An exposed phenylalanine on a helix marks the binding site on this target, a PTS sugar transporter subunit IIA from Coriobacteriales. The binder is a nanobody, numbered sequentially along its chain. All structures and binding changes described here are computed, not measured.

Target sequence: MVGFVLTGHGEFAPGLASALDLFAGPQENFDVVPFDVRRAGEYPHLISGAIATMREHTDGVLVMCDLIGGTPYYQSMRASAMMPDVRVVAGANLPMVIETVFTRNANASATPDSLVTVALDAGKSGVESRLAS

Starting nanobody: QLQLQESGPGLVKPSETLSLTCTVSGGSISERYVPWGWIRQPPGKGLEWIGHILSTGNTYYEPSLENRVTISVDTSKNQFSLKLSSVTAADTAVYYCARDVLRGGFFHRGQGTLVTVSS

This is the structural model for those sequences.
């Protein structure tokens, strides 16, 4: 089973996790690590520890972050550089999180690599605007 | 316009399975990220969320009912269903199907159908 770490600035990760809970209920191997800019010095240890702990009891880890180029992304990339089967995706939104969780739960052979593909597709295709018909 | 219609037996014997179908017209159950689901109102009580299903087949059920509930979708018929096993008198209620039904909130529901559990 692939484990998840959801991280981002402020209440990004807790907020998305709260919405996920409404659709899917509680999830195994799914950790939320907020980046609190007021305690930025603690974050590198928090995120690297969360990724390492998740990897110890899973077959791999997918880290989902808010923004490419932000502290959550860079620190997650640094932590993953020393660990096989850990991947990091930025630009997370609710469609990305829902689809990656559902795909993992439905597919015991899912890998971090296969879930990155799902995440990118769901995140992009989940952004829509429709006119009233 | 969107319409939801419940159908199924109004009387179910104790220990048997309650089975209901919701037929959707004026909209598609294949709509992405729309939870379709079931709520009920026992006599003299408030509305209770039973659970929901997404068009992908993914489900989430009220934890106290989880062991007895199955919600299914049939996209070819634009229908979804409820099965509630091992019923007792406590399961007597008006049952509603609904669109965009989440734990704690409901936006569009059917007319409701009374199901009585009795010997």
């Amino acid at each position: 089973m692939v484990g998840f770490v959801l991280t981002g600035h402020g209440e990004f990760a807790p907020g998305l996790a709260s919405a996920l809970d409404l659709f899917a209920g509680p999830q195994e191997n799914f950790d939320v690590v907020p980046f609190d800019v007021r305690r930025a010095g603690e974050y590198p240890h928090l995120i690297s520890g969360a990724i390492a702990t998740m990897r110890e009891h899973t077959d791999g880890v997918l880290v989902m972050c808010d923004l490419i180029g932000g502290t959550p992304y860079y620190q997650s990339m640094r932590a993953s550089a020393m660990m096989p089967d850990v991947r990091v995706v930025a630009g997370a939104n609710l469609p990305m999180v829902i689809e990656t969780v559902f795909t993992r739960n439905a597919n015991a052979s899912a890998t971090p690599d296969s879930l990155v593909t799902v995440a990118l597709d769901a995140g992009k295709s989940g952004v829509e605007s429709r006119l009233a018909s | 316009q969107l319409q939801l219609q419940e159908s199924g037996p109004g009387l179910v014997k104790p220990s048997e399975t309650l089975s209901l179908t919701c037929t959707v017209s004026g909209g598609s159950i294949s709509e992405r990220y729309v939870p379709w689901g079931w709520i009920r109102q026992p006599p003299g009580k408030g509305l209770e969320w039973i659970g929901h299903i997404l068009s992908t087949g993914n489900t989430y059920y009220e934890p106290s009912l989880e062991n007895r509930v199955t919600i299914s979708v049939d996209t070819s018929k634009n229908q979804f269903s409820l099965k509630l096993s091992s019923v007792t008198a406590a399961d007597t209620a008006v049952y509603y199907c609904a669109r965009d039904v989440l734990r704690g909130g409901f936006f569009h529901r059917g007319q409701g159908t009374l199901v009585t559990v009795s010997s």

That phenylalanine is target Phe23, initially surrounded by binder Pro35, His52 and Leu102. Nearby, binder Tyr33 lies against target Pro95, Ile98 and Glu99.

## Trial 1

Q: What does Y60R do in the binder's CDR2?

A: It ranks lower than the starting design. Binder Tyr60 rests on target Ala24 and Gly25, where a helix gives way to a loop. A flat ring may suit this surface better than a flexible, charged chain, though the variant cannot be placed reliably.

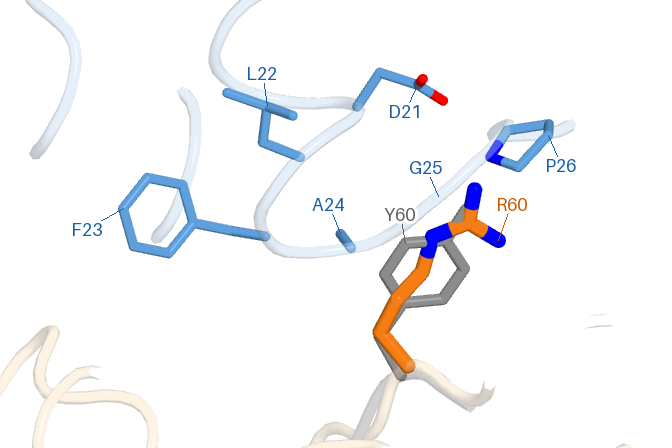
Y60R near target Ala24 and Gly25, with the old side chain gray, the new one orange and target residues blue. The close-ups each come from a single predicted structure, whose polar contacts are dashed; the text counts only contacts that most of the models share.

## Trial 2

Q: How does Y60F, which removes only the hydroxyl, compare?

A: It is a poorer predicted binder than the start. Phenylalanine could in principle cover target Ala24 and Gly25 too, but its pose is uncertain, and the contacts do not explain the hydroxyl's value.

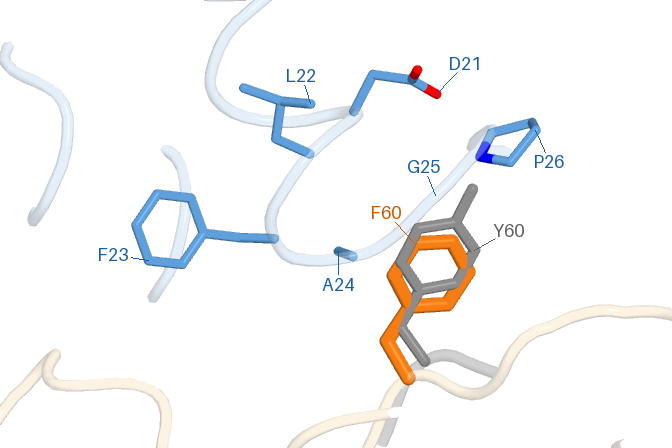
Y60F beside target Ala24 and Gly25.

## Trial 3

Q: What happens with H52W in CDR2?

A: The predicted effect is negative. Binder His52 lies against target Phe23 and hydrogen-bonds to its backbone. No dependable pose emerges with tryptophan, whose larger ring may not fit that arrangement.

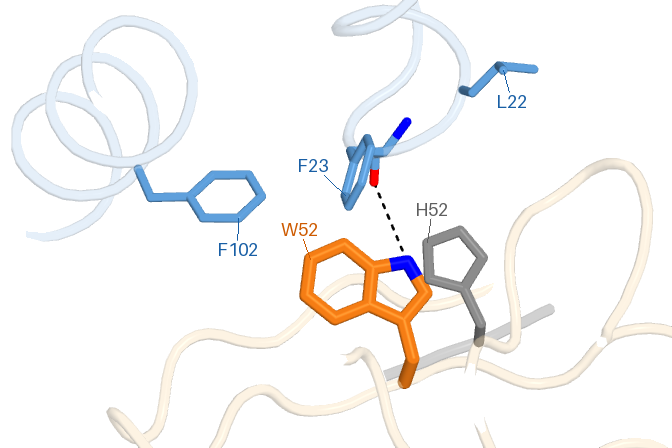
H52W with target Leu22, Phe23 and Phe102.

## Trial 4

Q: How do D100N and R103P fare together in CDR3?

A: The pair ranks higher and becomes the running best. Binder position 100 has no lasting target contact before or after, and position 103 only grazes target Leu22 either way. Removing two charges and adding a rigid proline may settle the loop, but neither substitution can be credited alone.

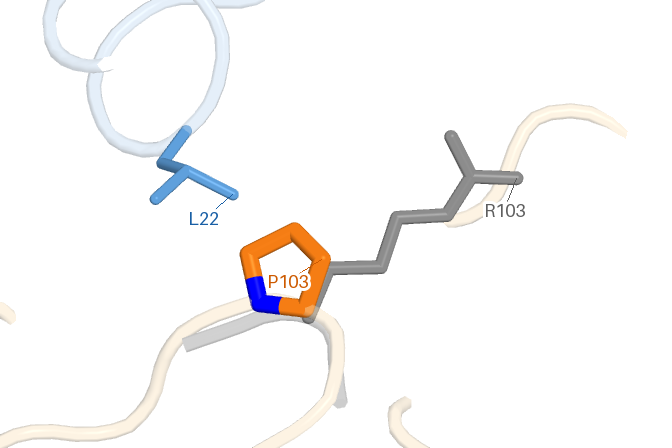
R103P beside target Leu22.

## Trial 5

Q: What is the effect of Y33D in CDR1?

A: It is predicted to diminish binding sharply. Binder Tyr33 covers target Pro95 and Ile98 and hydrogen-bonds to Glu99. The variant has no reliable pose, plausibly because aspartate gives up that nonpolar cover and brings a negative charge toward the glutamate.

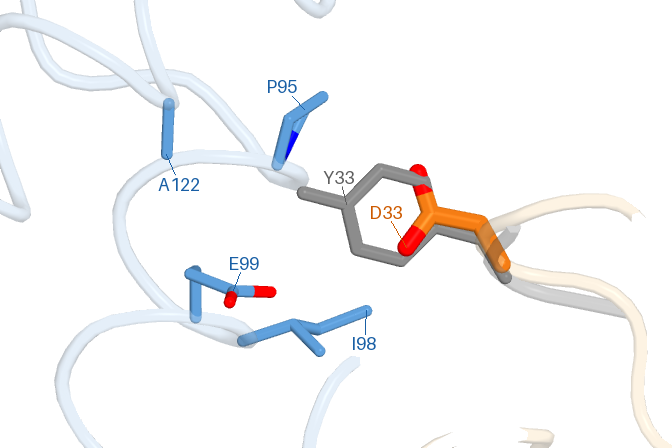
Y33D laid onto the earlier design's pose, near target Pro95, Ile98 and Glu99.

## Trial 6

Q: What does N58W do in CDR2?

A: It is predicted to boost binding and joins the running best. Binder Asn58 touches target Phe102, while Trp58 lies against both Phe102 and Glu99. The broad indole probably buries more of this helix face.

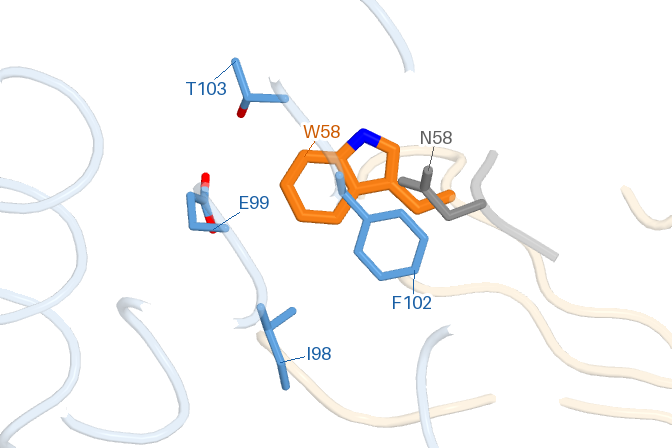
N58W with target Glu99 and Phe102.

## Trial 7

Q: How does the CDR2 pair H52F and T59I compare?

A: It ranks far lower than the running best and cannot be positioned with confidence. Phenylalanine cannot make the hydrogen bond from binder His52 to the target Phe23 backbone, a plausible cause. Binder Thr59 only brushes target Phe102, but its substitution may also contribute.

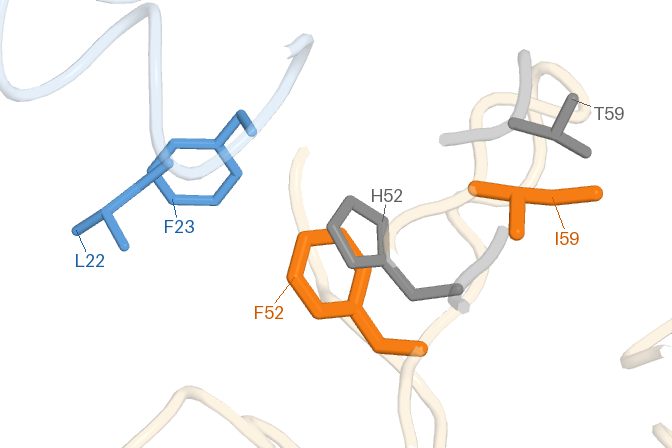
H52F and T59I, with target Leu22 and Phe23.

## Trial 8

Q: What happens with Y33L?

A: This variant is expected to be a much weaker binder, and its pose is unresolved. Leucine is nonpolar, like target Pro95 and Ile98, but lacks tyrosine's ring and cannot hydrogen-bond to Glu99. Hydrophobicity alone seems insufficient here.

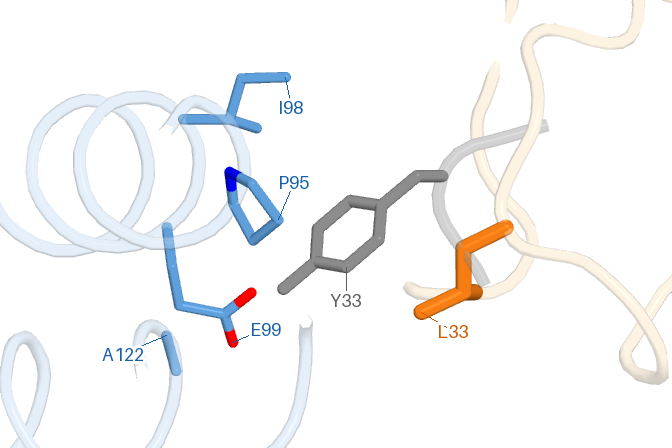
Y33L overlaid on the earlier design's pose, beside target Pro95, Ile98 and Glu99.

## Trial 9

Q: What follows from combining Y33M and H52Y?

A: The predicted effect is strongly negative, with no trustworthy pose. Methionine cannot replace the hydrogen bond from binder Tyr33 to target Glu99, and tyrosine may be too long for the place His52 occupies beside target Phe23. Their shares of the loss cannot be separated here.

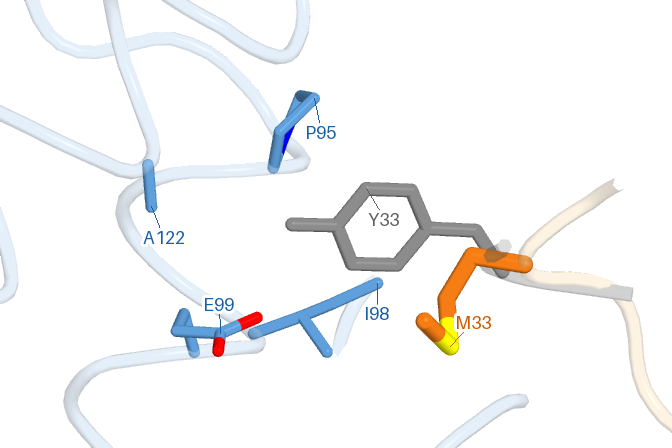
Y33M placed on the earlier design's pose, with target Pro95, Ile98 and Glu99.

## Trial 10

Q: How do E31T in CDR1 and Y60F fare together?

A: They make a poorer predicted binder. Binder position 31 only skims target Arg130 in both designs, and Phe60 keeps tyrosine's contacts with target Phe23, Ala24 and Gly25. The contacts leave the drop unexplained, although it agrees with Y60F alone in trial 2.

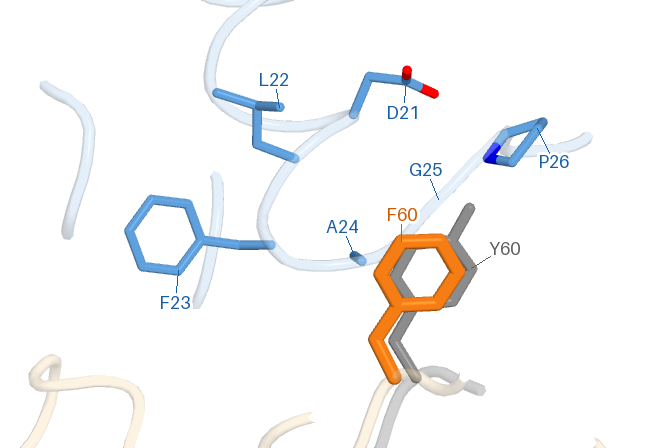
Y60F against target Phe23, Ala24 and Gly25.

## Trial 11

Q: What does F107D do in CDR3?

A: It gives a better predicted binder and is carried forward. Neither side chain makes persistent contact with the target, so the interface offers no direct explanation. An effect on loop shape or overall charge is possible.

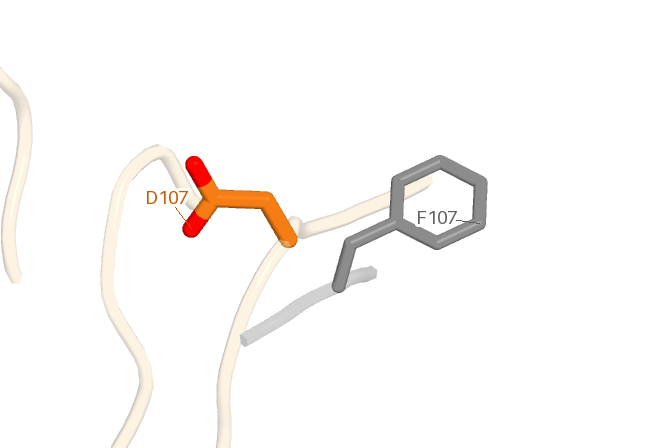
F107D, with no target residue close enough to be drawn.

## Trial 12

Q: What happens when W58N restores the original asparagine?

A: The design ranks far lower, so Trp58 stays. Binder Asn58 still touches target Phe102 but loses Glu99, and a new contact between binder Leu54 and Phe102 does not compensate. As in trial 6, the larger surface appears to matter.

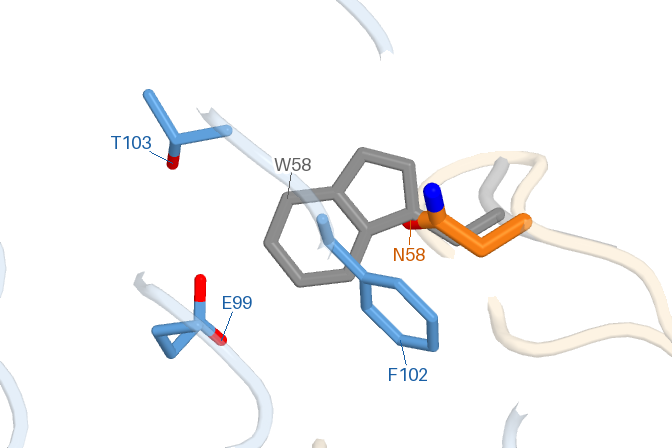
W58N near target Glu99, Phe102 and Thr103.

## Trial 13

Q: How does L54H in CDR2 compare?

A: It is predicted to diminish binding greatly. Binder Leu54 makes only glancing contact, whereas His54 presses on target Phe23 and Phe102 and hydrogen-bonds to the Phe23 backbone. Binder Arg32 also gains a hydrogen bond to target Ser125, and binder Trp58 reaches target Asn105.

However, target Glu99 loses its hydrogen bond with binder Tyr33 and its contact with Trp58, while binder Tyr60 leaves target Phe23. Histidine seems to gain its contacts by displacing more valuable ones.

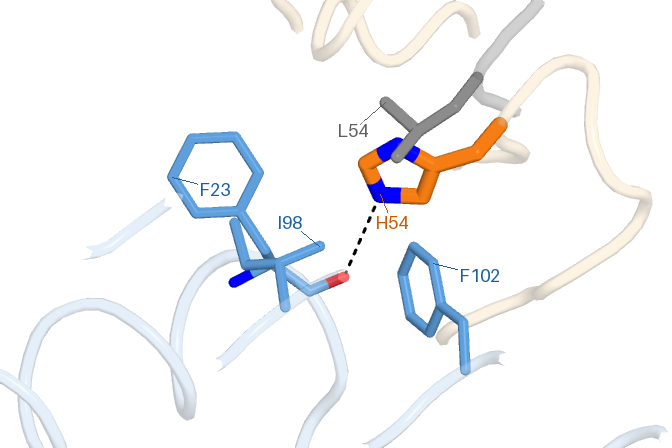
L54H among target Phe23, Ile98 and Phe102.

## Trial 14

Q: What is the effect of Y33W?

A: Predicted binding is essentially unchanged, and the running best keeps Tyr33. Tryptophan preserves the contacts with target Pro95 and Ile98 and the hydrogen bond to Glu99, suggesting that an aromatic ring with a donor is what counts. It also reaches target Ala122, Ser125 and Gly126, and binder Arg32 gains a salt bridge with target Asp121, without net benefit.

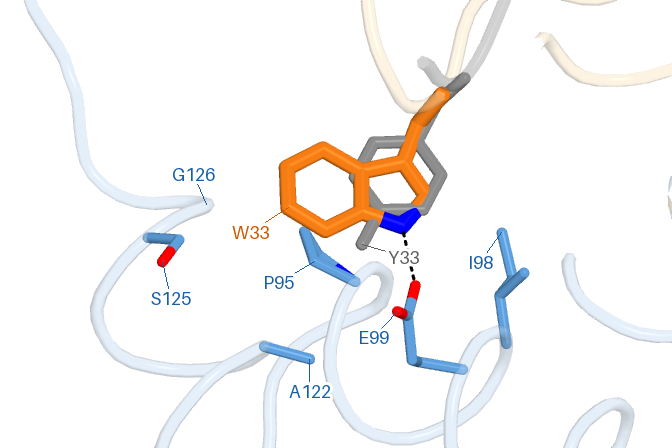
Y33W with target Pro95, Ile98, Glu99 and Ala122.

## Trial 15

Q: How do Y60R and the reversal P103R fare together?

A: The result is expected to be a weaker binder. Binder Arg60 retains contact with target Phe23, Ala24 and Gly25 and adds hydrogen bonds to the backbone of Asp21 and Leu22. Binder Arg103 loses proline's faint touch on Leu22. Added charge or flexibility at either position may outweigh the new bonds.

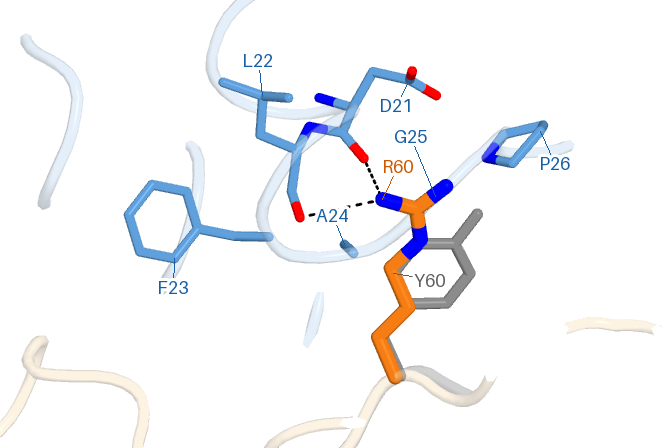
Y60R along target Asp21 to Pro26.

## Trial 16

Q: What does H52Y do on its own?

A: It yields a far poorer predicted binder with no settled pose. Like tryptophan and phenylalanine, tyrosine is bulkier than histidine. The compact polar ring seems best able to touch target Phe23 while hydrogen-bonding to its backbone.

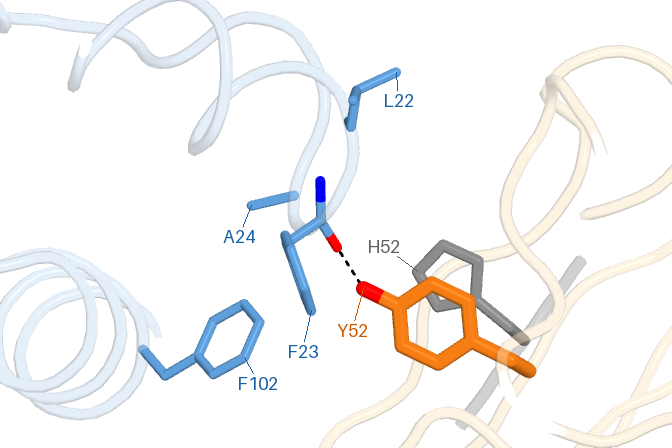
H52Y near target Leu22, Phe23 and Ala24.

## Trial 17

Q: What follows from W58M with Y60H?

A: The predicted effect is strongly negative. Binder Met58 keeps target Phe102 but exchanges Glu99 for Ala24 and Ile98. Binder His60 keeps target Ala24 and Gly25, loses Phe23 and hydrogen-bonds to the Leu22 backbone.

Elsewhere, binder Tyr33 and Thr56 gain packing against target Glu99 and Phe102 respectively, while binder Leu102 leaves target Leu22. Losing two broad rings may loosen the fit, but neither substitution is isolated.

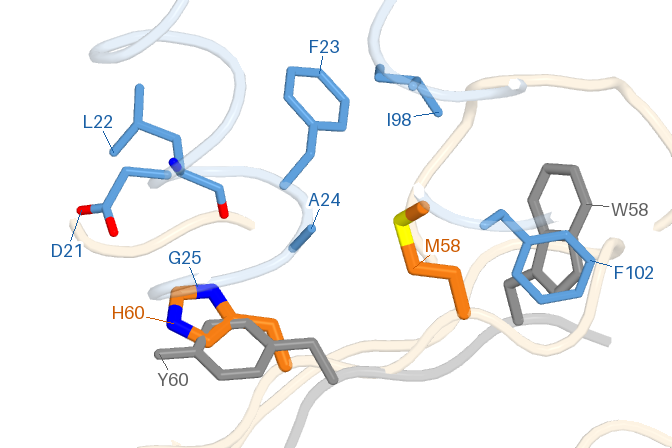
Y60H and W58M with target Leu22, Phe23, Ala24, Ile98 and Phe102.

## What the predictions favor

The overall best is the design from trial 11, carrying N58W, D100N, R103P and F107D. It ranks far higher than the start, and its interface is predicted with confidence.

Final nanobody: QLQLQESGPGLVKPSETLSLTCTVSGGSISERYVPWGWIRQPPGKGLEWIGHILSTGWTYYEPSLENRVTISVDTSKNQFSLKLSSVTAADTAVYYCARNVLPGGFDHRGQGTLVTVSS

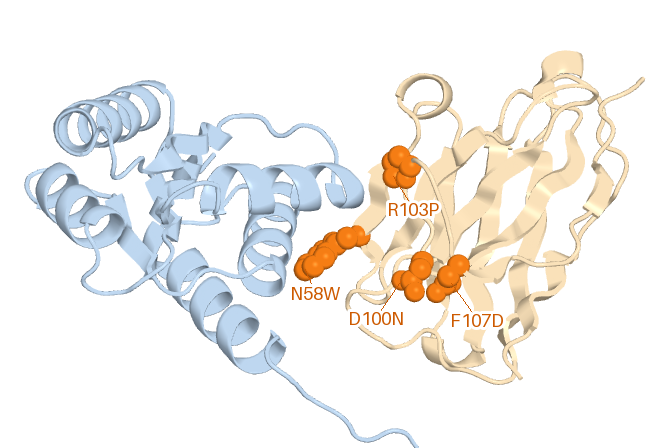
The final complex, with the target pale blue, the binder pale orange and side chains that differ from the start as orange spheres.

The predictions favor enclosing target Phe23 with a compact, hydrogen-bonding histidine at binder position 52 and a tyrosine at 60. Against the target helix bearing Pro95, Ile98, Glu99 and Phe102, they favor an aromatic hydrogen-bond donor, tyrosine or tryptophan, at binder position 33 and a broad tryptophan at 58. Binder Pro35 and Leu102 add nonpolar contact with target Phe23, while binder Glu31 and Arg32 form salt bridges with target Arg130 and Glu99 respectively, though none of these four is varied alone.

In CDR3, the predictions prefer Asn100 with Pro103, and Asp107, despite little or no target contact. They argue against bulkier rings at binder position 52, nonaromatic side chains at 33 or 58, histidine at 54 and replacing Tyr60. Extra contacts do not by themselves improve predicted binding, especially when existing ones with target Phe23 and Glu99 are lost.